# Fitting a nanobody to a PemK-like, MazF-like toxin

How can one binder satisfy both oily side chains and polar backbone groups? This site, on a PemK-like, MazF-like toxin of a type II toxin-antitoxin system from Halobacteria, sets a largely hydrophobic helical surface beside loops and strands that offer hydrogen bonds. Covering the former releases water favorably, while burying the latter without partners carries a cost.

All structures and binding outcomes here are computed predictions, not assay measurements.

Target sequence: MVVASDPFGNTPRRPYLIISGQDHPFTGQQYIALGITTKEYPAGLSLANTFEAGTLNRESFVSPWAVVSLMDIDIDRAVARLTTEFVDTAVEAMMEYVFA

Starting nanobody: QVKLEESGGGLVQAGGSLRLSCAASERTDDFVITAWFRQAPGAEREFVAVIMDDHGFKYYADSVKGRFTISRDNAKVTVYLQMNNLKREDTAVYFCAVLAQEFEQDLRKMSFYWGQGTQVTVSS

Numbering runs sequentially along each chain, without an antibody numbering scheme. Every mutation is in the binder, and each variant is made from and compared with the best design so far.

## CDR3 and the helical surface

Will changing Arg108 to Asn and Phe112 to Trp let the binder engage the target more strongly in the model? No, predicted binding is weaker, so the starting design stays. In CDR3, Arg108 lies against target Phe8, and Phe112 covers target Val98 and Phe99. The variant cannot be placed reliably, leaving its contacts unknown. Asparagine may be too short or tryptophan too bulky.

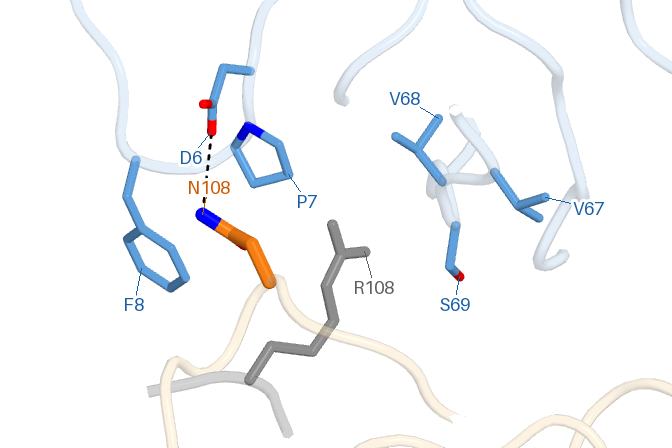
Arg108 to Asn near target Phe8 and Val67, with the old side chain gray, the new one orange and target residues blue. Throughout, dashed lines are the polar contacts of just the one model drawn; the text counts only contacts that most of the models share.

Does the variant with Ala97 to Ser and Arg108 to Ile have improved predicted binding? No, it declines, and the pair is dropped. Ala97, also in CDR3, touches target Phe99, so serine could put a hydroxyl in an oily spot. Isoleucine lacks the reach of arginine, which meets target Phe8. Without a dependable pose, neither mutation can be singled out.

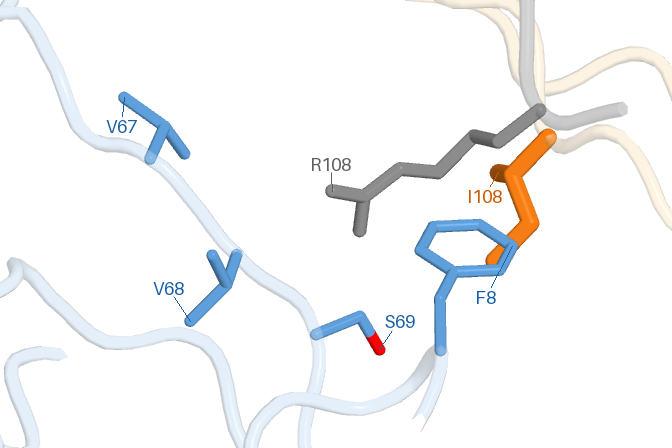
Arg108 to Ile near target Phe8 and Val67, with the variant laid onto the earlier pose.

Does changing Ala35 to Phe and Leu99 to Phe sacrifice predicted binding strength? Yes, a great deal, and neither is kept. Ala35 in CDR1 just grazes target Met95, while Leu99 in CDR3 rests against target Val98 and Phe99. No trustworthy pose emerges. The added rings suit this surface chemically but may overcrowd it.

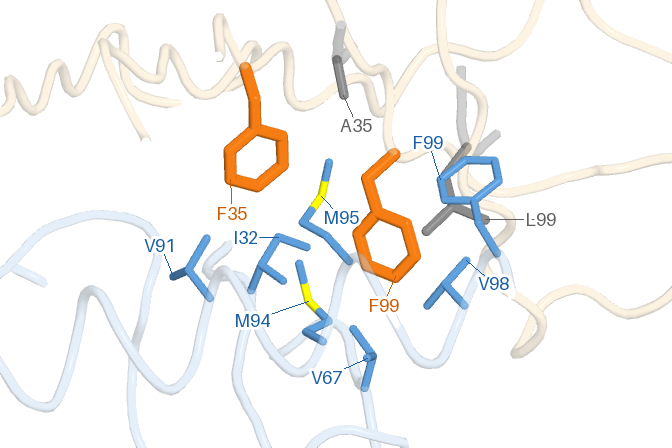
Leu99 to Phe and Ala35 to Phe near target Met94, Met95, Val98 and Phe99.

## The Ser20 loop and the Phe99 patch

Will Phe57 to Thr let the binder engage the target more strongly in the model? Yes, predicted binding is stronger, and this becomes the best design so far. Phe57 in CDR2 lies over target Ser20 and Gly21. Threonine still touches Ser20 and adds a hydrogen bond to the Gly21 backbone. Binder His55 also settles against both residues and bonds to the target's Gln30 backbone. A small polar side chain seems to suit this loop while leaving its neighbor room.

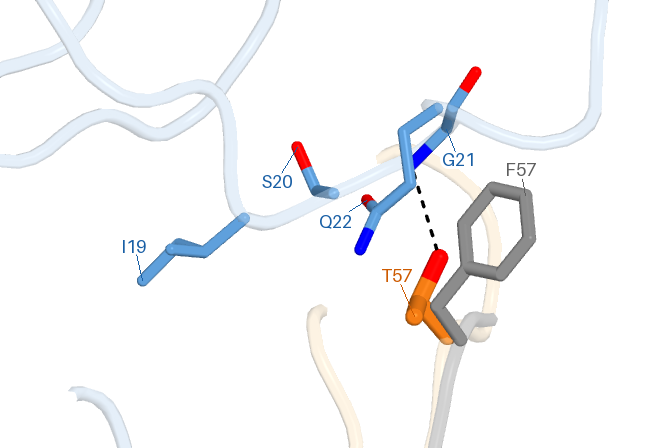
Phe57 to Thr beside target Ile19, Ser20, Gly21 and Gln22.

Does predicted binding improve with Ile33 to Leu and Phe112 to Lys? Yes, it does, and both are carried forward. In CDR1, Ile33 contacts target Met94 and Met95, whereas leucine contacts Met95 and Phe99. Phe112 by now touches only target Phe99, but lysine lies along Val98 and Phe99 and hydrogen-bonds to the Val98 backbone. Its hydrocarbon stem and polar tip plausibly suit the end of a helix. Binder Asp54 loses a bond to the target's Ile32 backbone, and the net gain cannot be divided between the mutations.

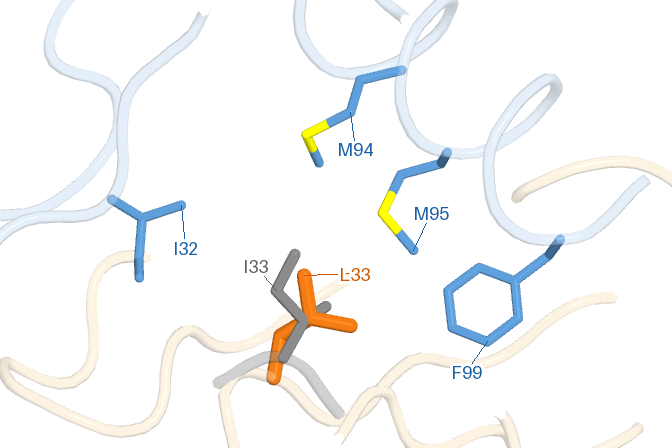
Ile33 to Leu near target Ile32, Met94, Met95 and Phe99.

## CDR2 between loop and helix

Does Tyr59 to Arg sacrifice predicted binding strength? Yes, heavily, so tyrosine stays. Tyr59 in CDR2 hydrogen-bonds to the target's Ile19 backbone and nestles against Ile19, Val87 and Val91. Arginine keeps the Val91 contact and forms a salt bridge with target Asp88, but gives up the rest, and binder His55 loses its bond to target Gln30. The new charge pair apparently cannot replace a fitted ring and its hydroxyl.

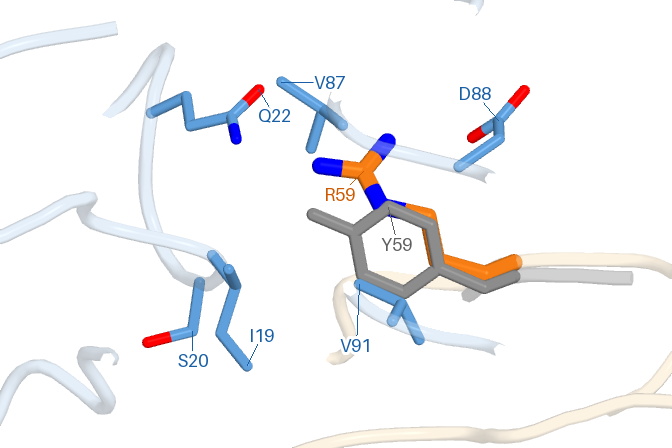
Tyr59 to Arg near target Ile19, Val87, Asp88 and Val91.

Will Asp54 to Val with Tyr59 to Asp let the binder engage the target more strongly in the model? No, predicted binding is far weaker, and both are discarded. Asp54 in CDR2 only brushes the target around Ser20 and Gln30, and valine makes firmer contact with Gln30. Aspartate at 59 touches target Asp88 and Val91 but loses Ile19 and Val87, and it brings negative charge close to Asp88 and Glu92. Repulsion probably compounds the loss of tyrosine.

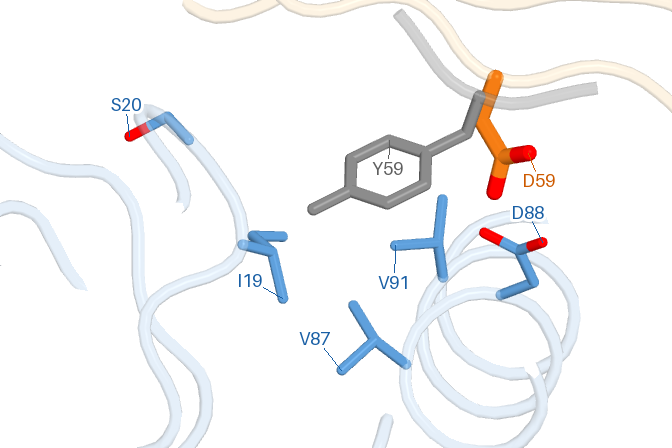
Tyr59 to Asp near target Ile19, Val87, Asp88 and Val91.

Is predicted binding improved by Gly56 to Leu together with Tyr59 to Arg? No, it declines sharply, and the pair is dropped. Gly56 in CDR2 has no persistent target contact, while Tyr59 bridges target Ile19 and the helix. The variant's placement is uncertain. Arginine alone already causes a large predicted loss, so leucine provides no rescue, though its own effect is unknown.

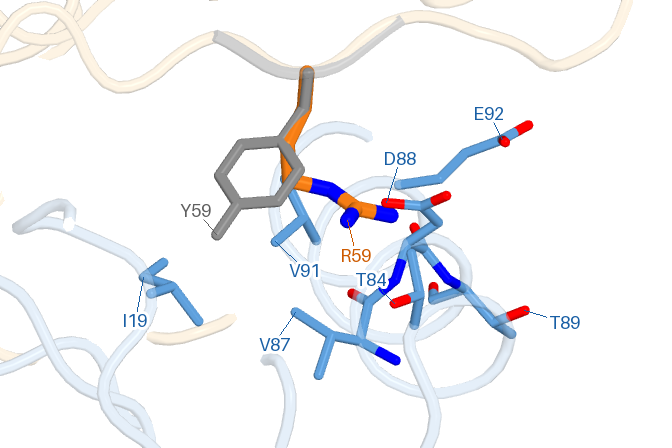
Tyr59 to Arg near target Ile19, Asp88 and Val91, with the variant laid onto the earlier pose.

Does changing Thr57 to Val and Ala97 to Ser sacrifice predicted binding strength? Yes, severely, and neither is kept. Valine has threonine's shape but lacks a hydroxyl to offer the target's Gly21 backbone. Serine again adds polarity where alanine meets target Phe99. Either could hurt, and the model gives no reliable complex to inspect.

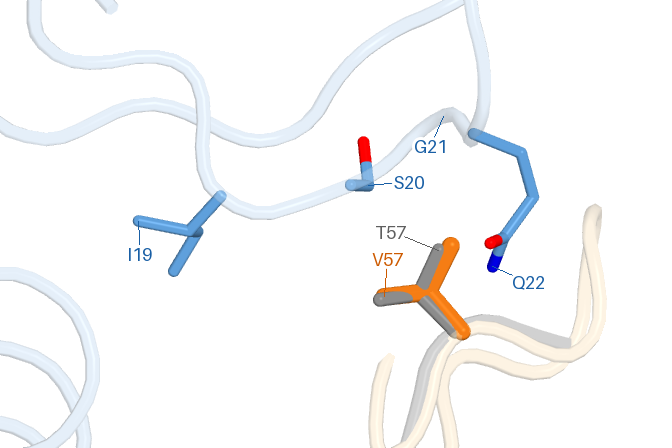
Thr57 to Val near target Ser20 and Gly21, with the variant laid onto the earlier pose.

## The strands and their neighboring loops

Will Met52 to Phe and Met110 to Leu let the binder engage the target more strongly in the model? Yes, predicted binding is stronger, making this the best design so far. Met52 in CDR2 contacts target Ile19 and Ser20, and phenylalanine extends that coverage to Ile32. In CDR3, Met110 only skims target Val67, whereas leucine sits against it. Binder Thr57 also gains a bond to the target's Ser20 backbone. Both replacements plausibly fill hydrophobic space better, but neither is tested alone.

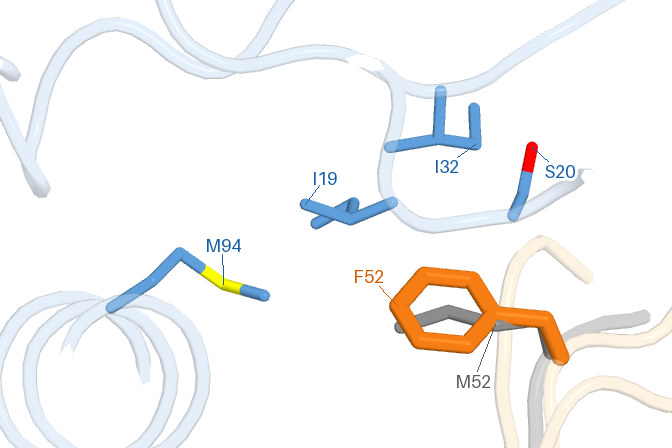
Met52 to Phe near target Ile19, Ser20, Ile32 and Met94.

Does the variant with Val32 to Leu and Asp106 to Gly have improved predicted binding? No, it is on a par and is not adopted. Valine and leucine at this CDR1 position both touch target Ile32. Asp106 in CDR3 has no lasting contact, and glycine merely grazes target Phe8. Binder Asp54, Gln101 and Arg108 gain hydrogen bonds to target Ser20, Ser69 and the Val67 backbone, respectively, while Leu110 leaves Val67. These changes may offset each other.

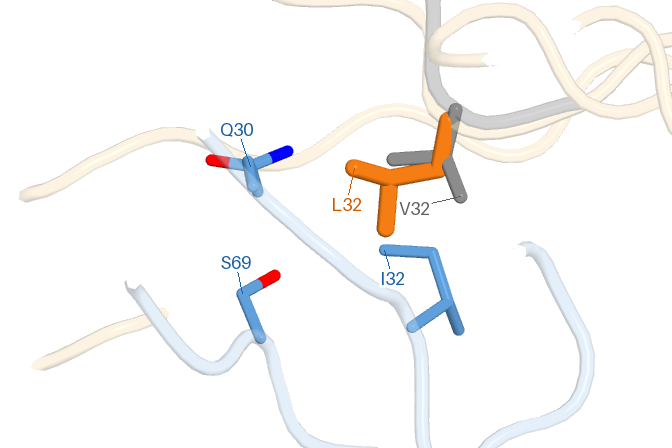
Val32 to Leu near target Gln30, Ile32 and Ser69.

Does changing Glu104 to Ile and Gln105 to Gly sacrifice predicted binding strength? No, strength is about preserved, and the best design so far stays. Neither original CDR3 residue holds a steady contact. Isoleucine brushes target Gln30, and glycine makes a backbone hydrogen bond to it. Binder His55 gains contact with target His24, but Leu110 again loses Val67, suggesting a rearrangement without net benefit.

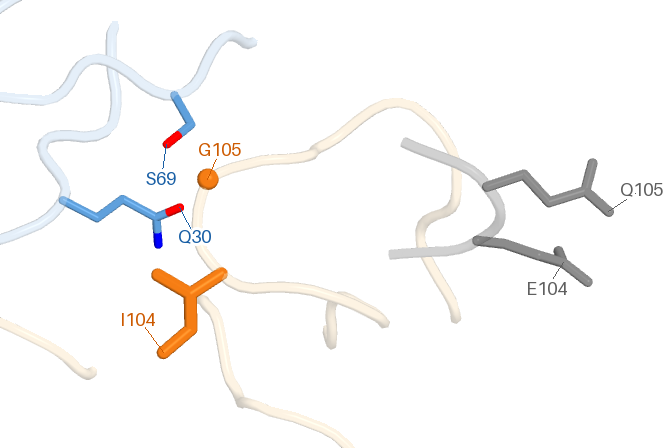
Gln105 to Gly and Glu104 to Ile near target Gln30 and Ser69, with the old binder laid onto the new pose.

Will Thr57 to Ser and Ala97 to Leu let the binder engage the target more strongly in the model? No, predicted binding is weaker, and both are dropped. Serine preserves threonine's contact and backbone bond with target Ser20, and leucine still touches target Phe99. However, binder Leu33 and Arg45 lose their hold on Phe99, and binder Leu99 loses target Val98. Binder Phe47 gains target Glu96, while binder Asp62 approaches the like-charged Glu92 of the target. The larger residue at 97 may be displacing the helix, though serine could contribute.

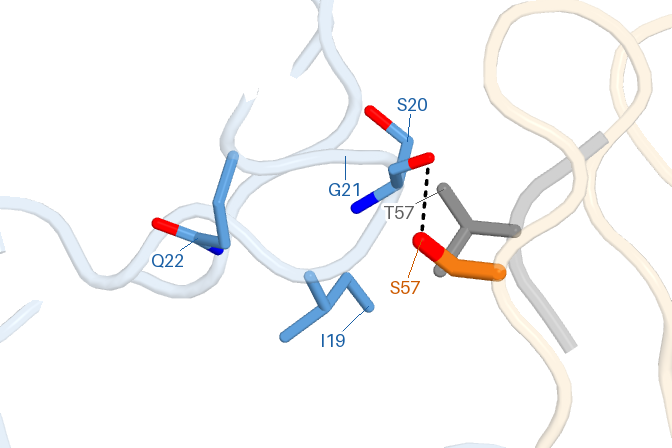
Thr57 to Ser beside target Ile19, Ser20, Gly21 and Gln22.

Does Gln105 to Gly alone improve predicted binding? No, it is about level, so glutamine stays. Neither residue keeps a target contact. Binder Gln101 and Arg108 gain hydrogen bonds to target Gln30 and the Val67 backbone, while Arg45 loses its bond to target Phe99 and Leu110 loses Val67. The side chain at 105 appears to matter little.

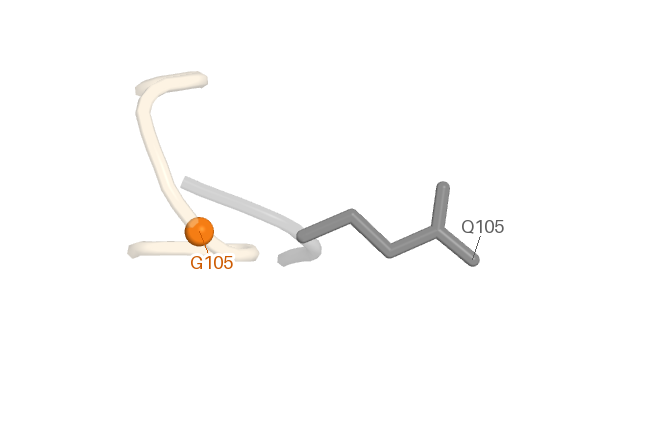
Gln105 to Gly, with no target residue close enough to be drawn.

## Along the helix from Val87 to Phe99

Does changing Tyr59 to Leu and Val98 to Ala sacrifice predicted binding strength? Yes, greatly, and neither is retained. Leucine touches target Asp88, Val91 and Glu92 but loses Val87 and Ile19, including the backbone bond. At CDR3 position 98, valine and alanine both only graze target Phe99. Binder Phe52 trades target Ile32 for Val91, and His55 loses target Ser20 and Gln30, despite gains in CDR3 with target Ser69 and Phe8. Tyrosine's removal is the likelier cause, since hydrophobicity alone cannot supply its hydrogen bond.

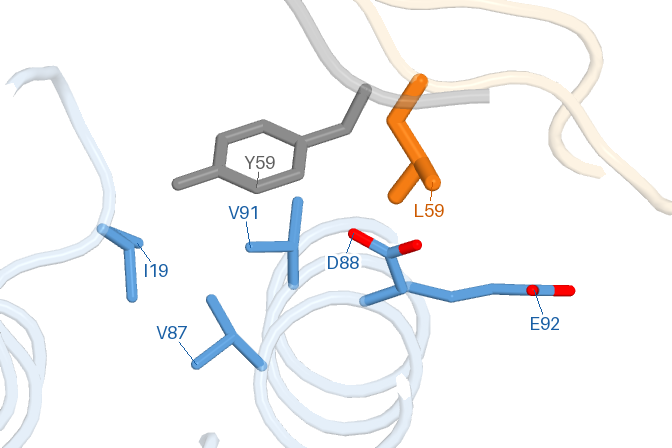
Tyr59 to Leu near target Ile19, Asp88, Val91 and Glu92.

Will Leu33 to Tyr and Lys58 to Arg let the binder engage the target more strongly in the model? No, predicted binding is far weaker, and the pair is dropped. Leu33 fits against target Met95 and Phe99, whereas Lys58 in CDR2 has no regular contact. Tyrosine may be too large or polar for that hydrophobic spot, but the pose is too uncertain to confirm this.

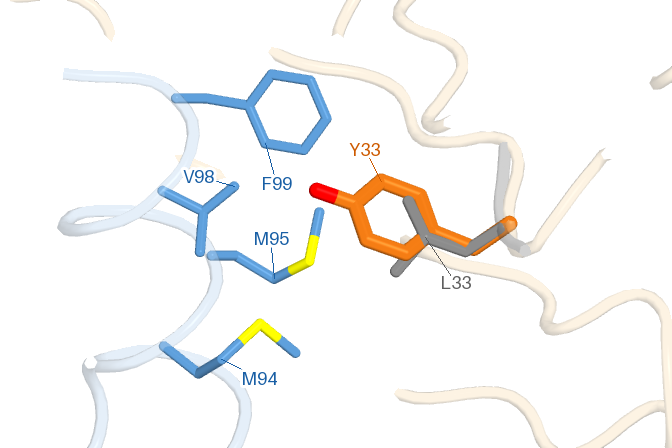
Leu33 to Tyr near target Met95 and Phe99, with the variant laid onto the earlier pose.

## What this target wants

The best design overall carries Ile33 to Leu, Met52 to Phe, Phe57 to Thr, Met110 to Leu and Phe112 to Lys. It is predicted to bind far better than the start, with a confidently modelled interface.

Final nanobody: QVKLEESGGGLVQAGGSLRLSCAASERTDDFVLTAWFRQAPGAEREFVAVIFDDHGTKYYADSVKGRFTISRDNAKVTVYLQMNNLKREDTAVYFCAVLAQEFEQDLRKLSKYWGQGTQVTVSS

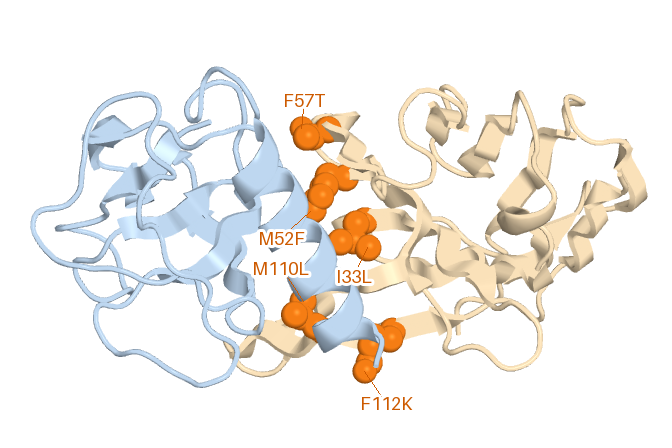
The final complex, with the target pale blue, the binder pale orange and side chains that differ from the start as orange spheres.

The predictions favor close hydrophobic cover of target Met95, Val98 and Phe99, supplied by binder Leu33, Ala97 and Leu99 with framework Phe37, Phe47, Val50 and Trp114. At the helix end, they favor long side chains with polar tips, such as Lys112 and Arg45, that reach the target backbone. Binder Val32 and Phe52 cover target Ile32, and Leu110 covers Val67.

In CDR2, the predictions favor backbone hydrogen bonds from Tyr59 to target Ile19, from a small hydroxyl-bearing residue at 57 to the Ser20 loop, and from His55 to Gln30. Binder Lys65 already pairs with target Asp88, and positions 104 to 106 appear tolerant.

Above all, the predictions argue against replacing Tyr59. More tentatively, since these mutations come in pairs, they disfavor negative charge near target Asp88 and Glu92, extra bulk at binder positions 33, 35, 97 and 99, and a hydroxyl at 97.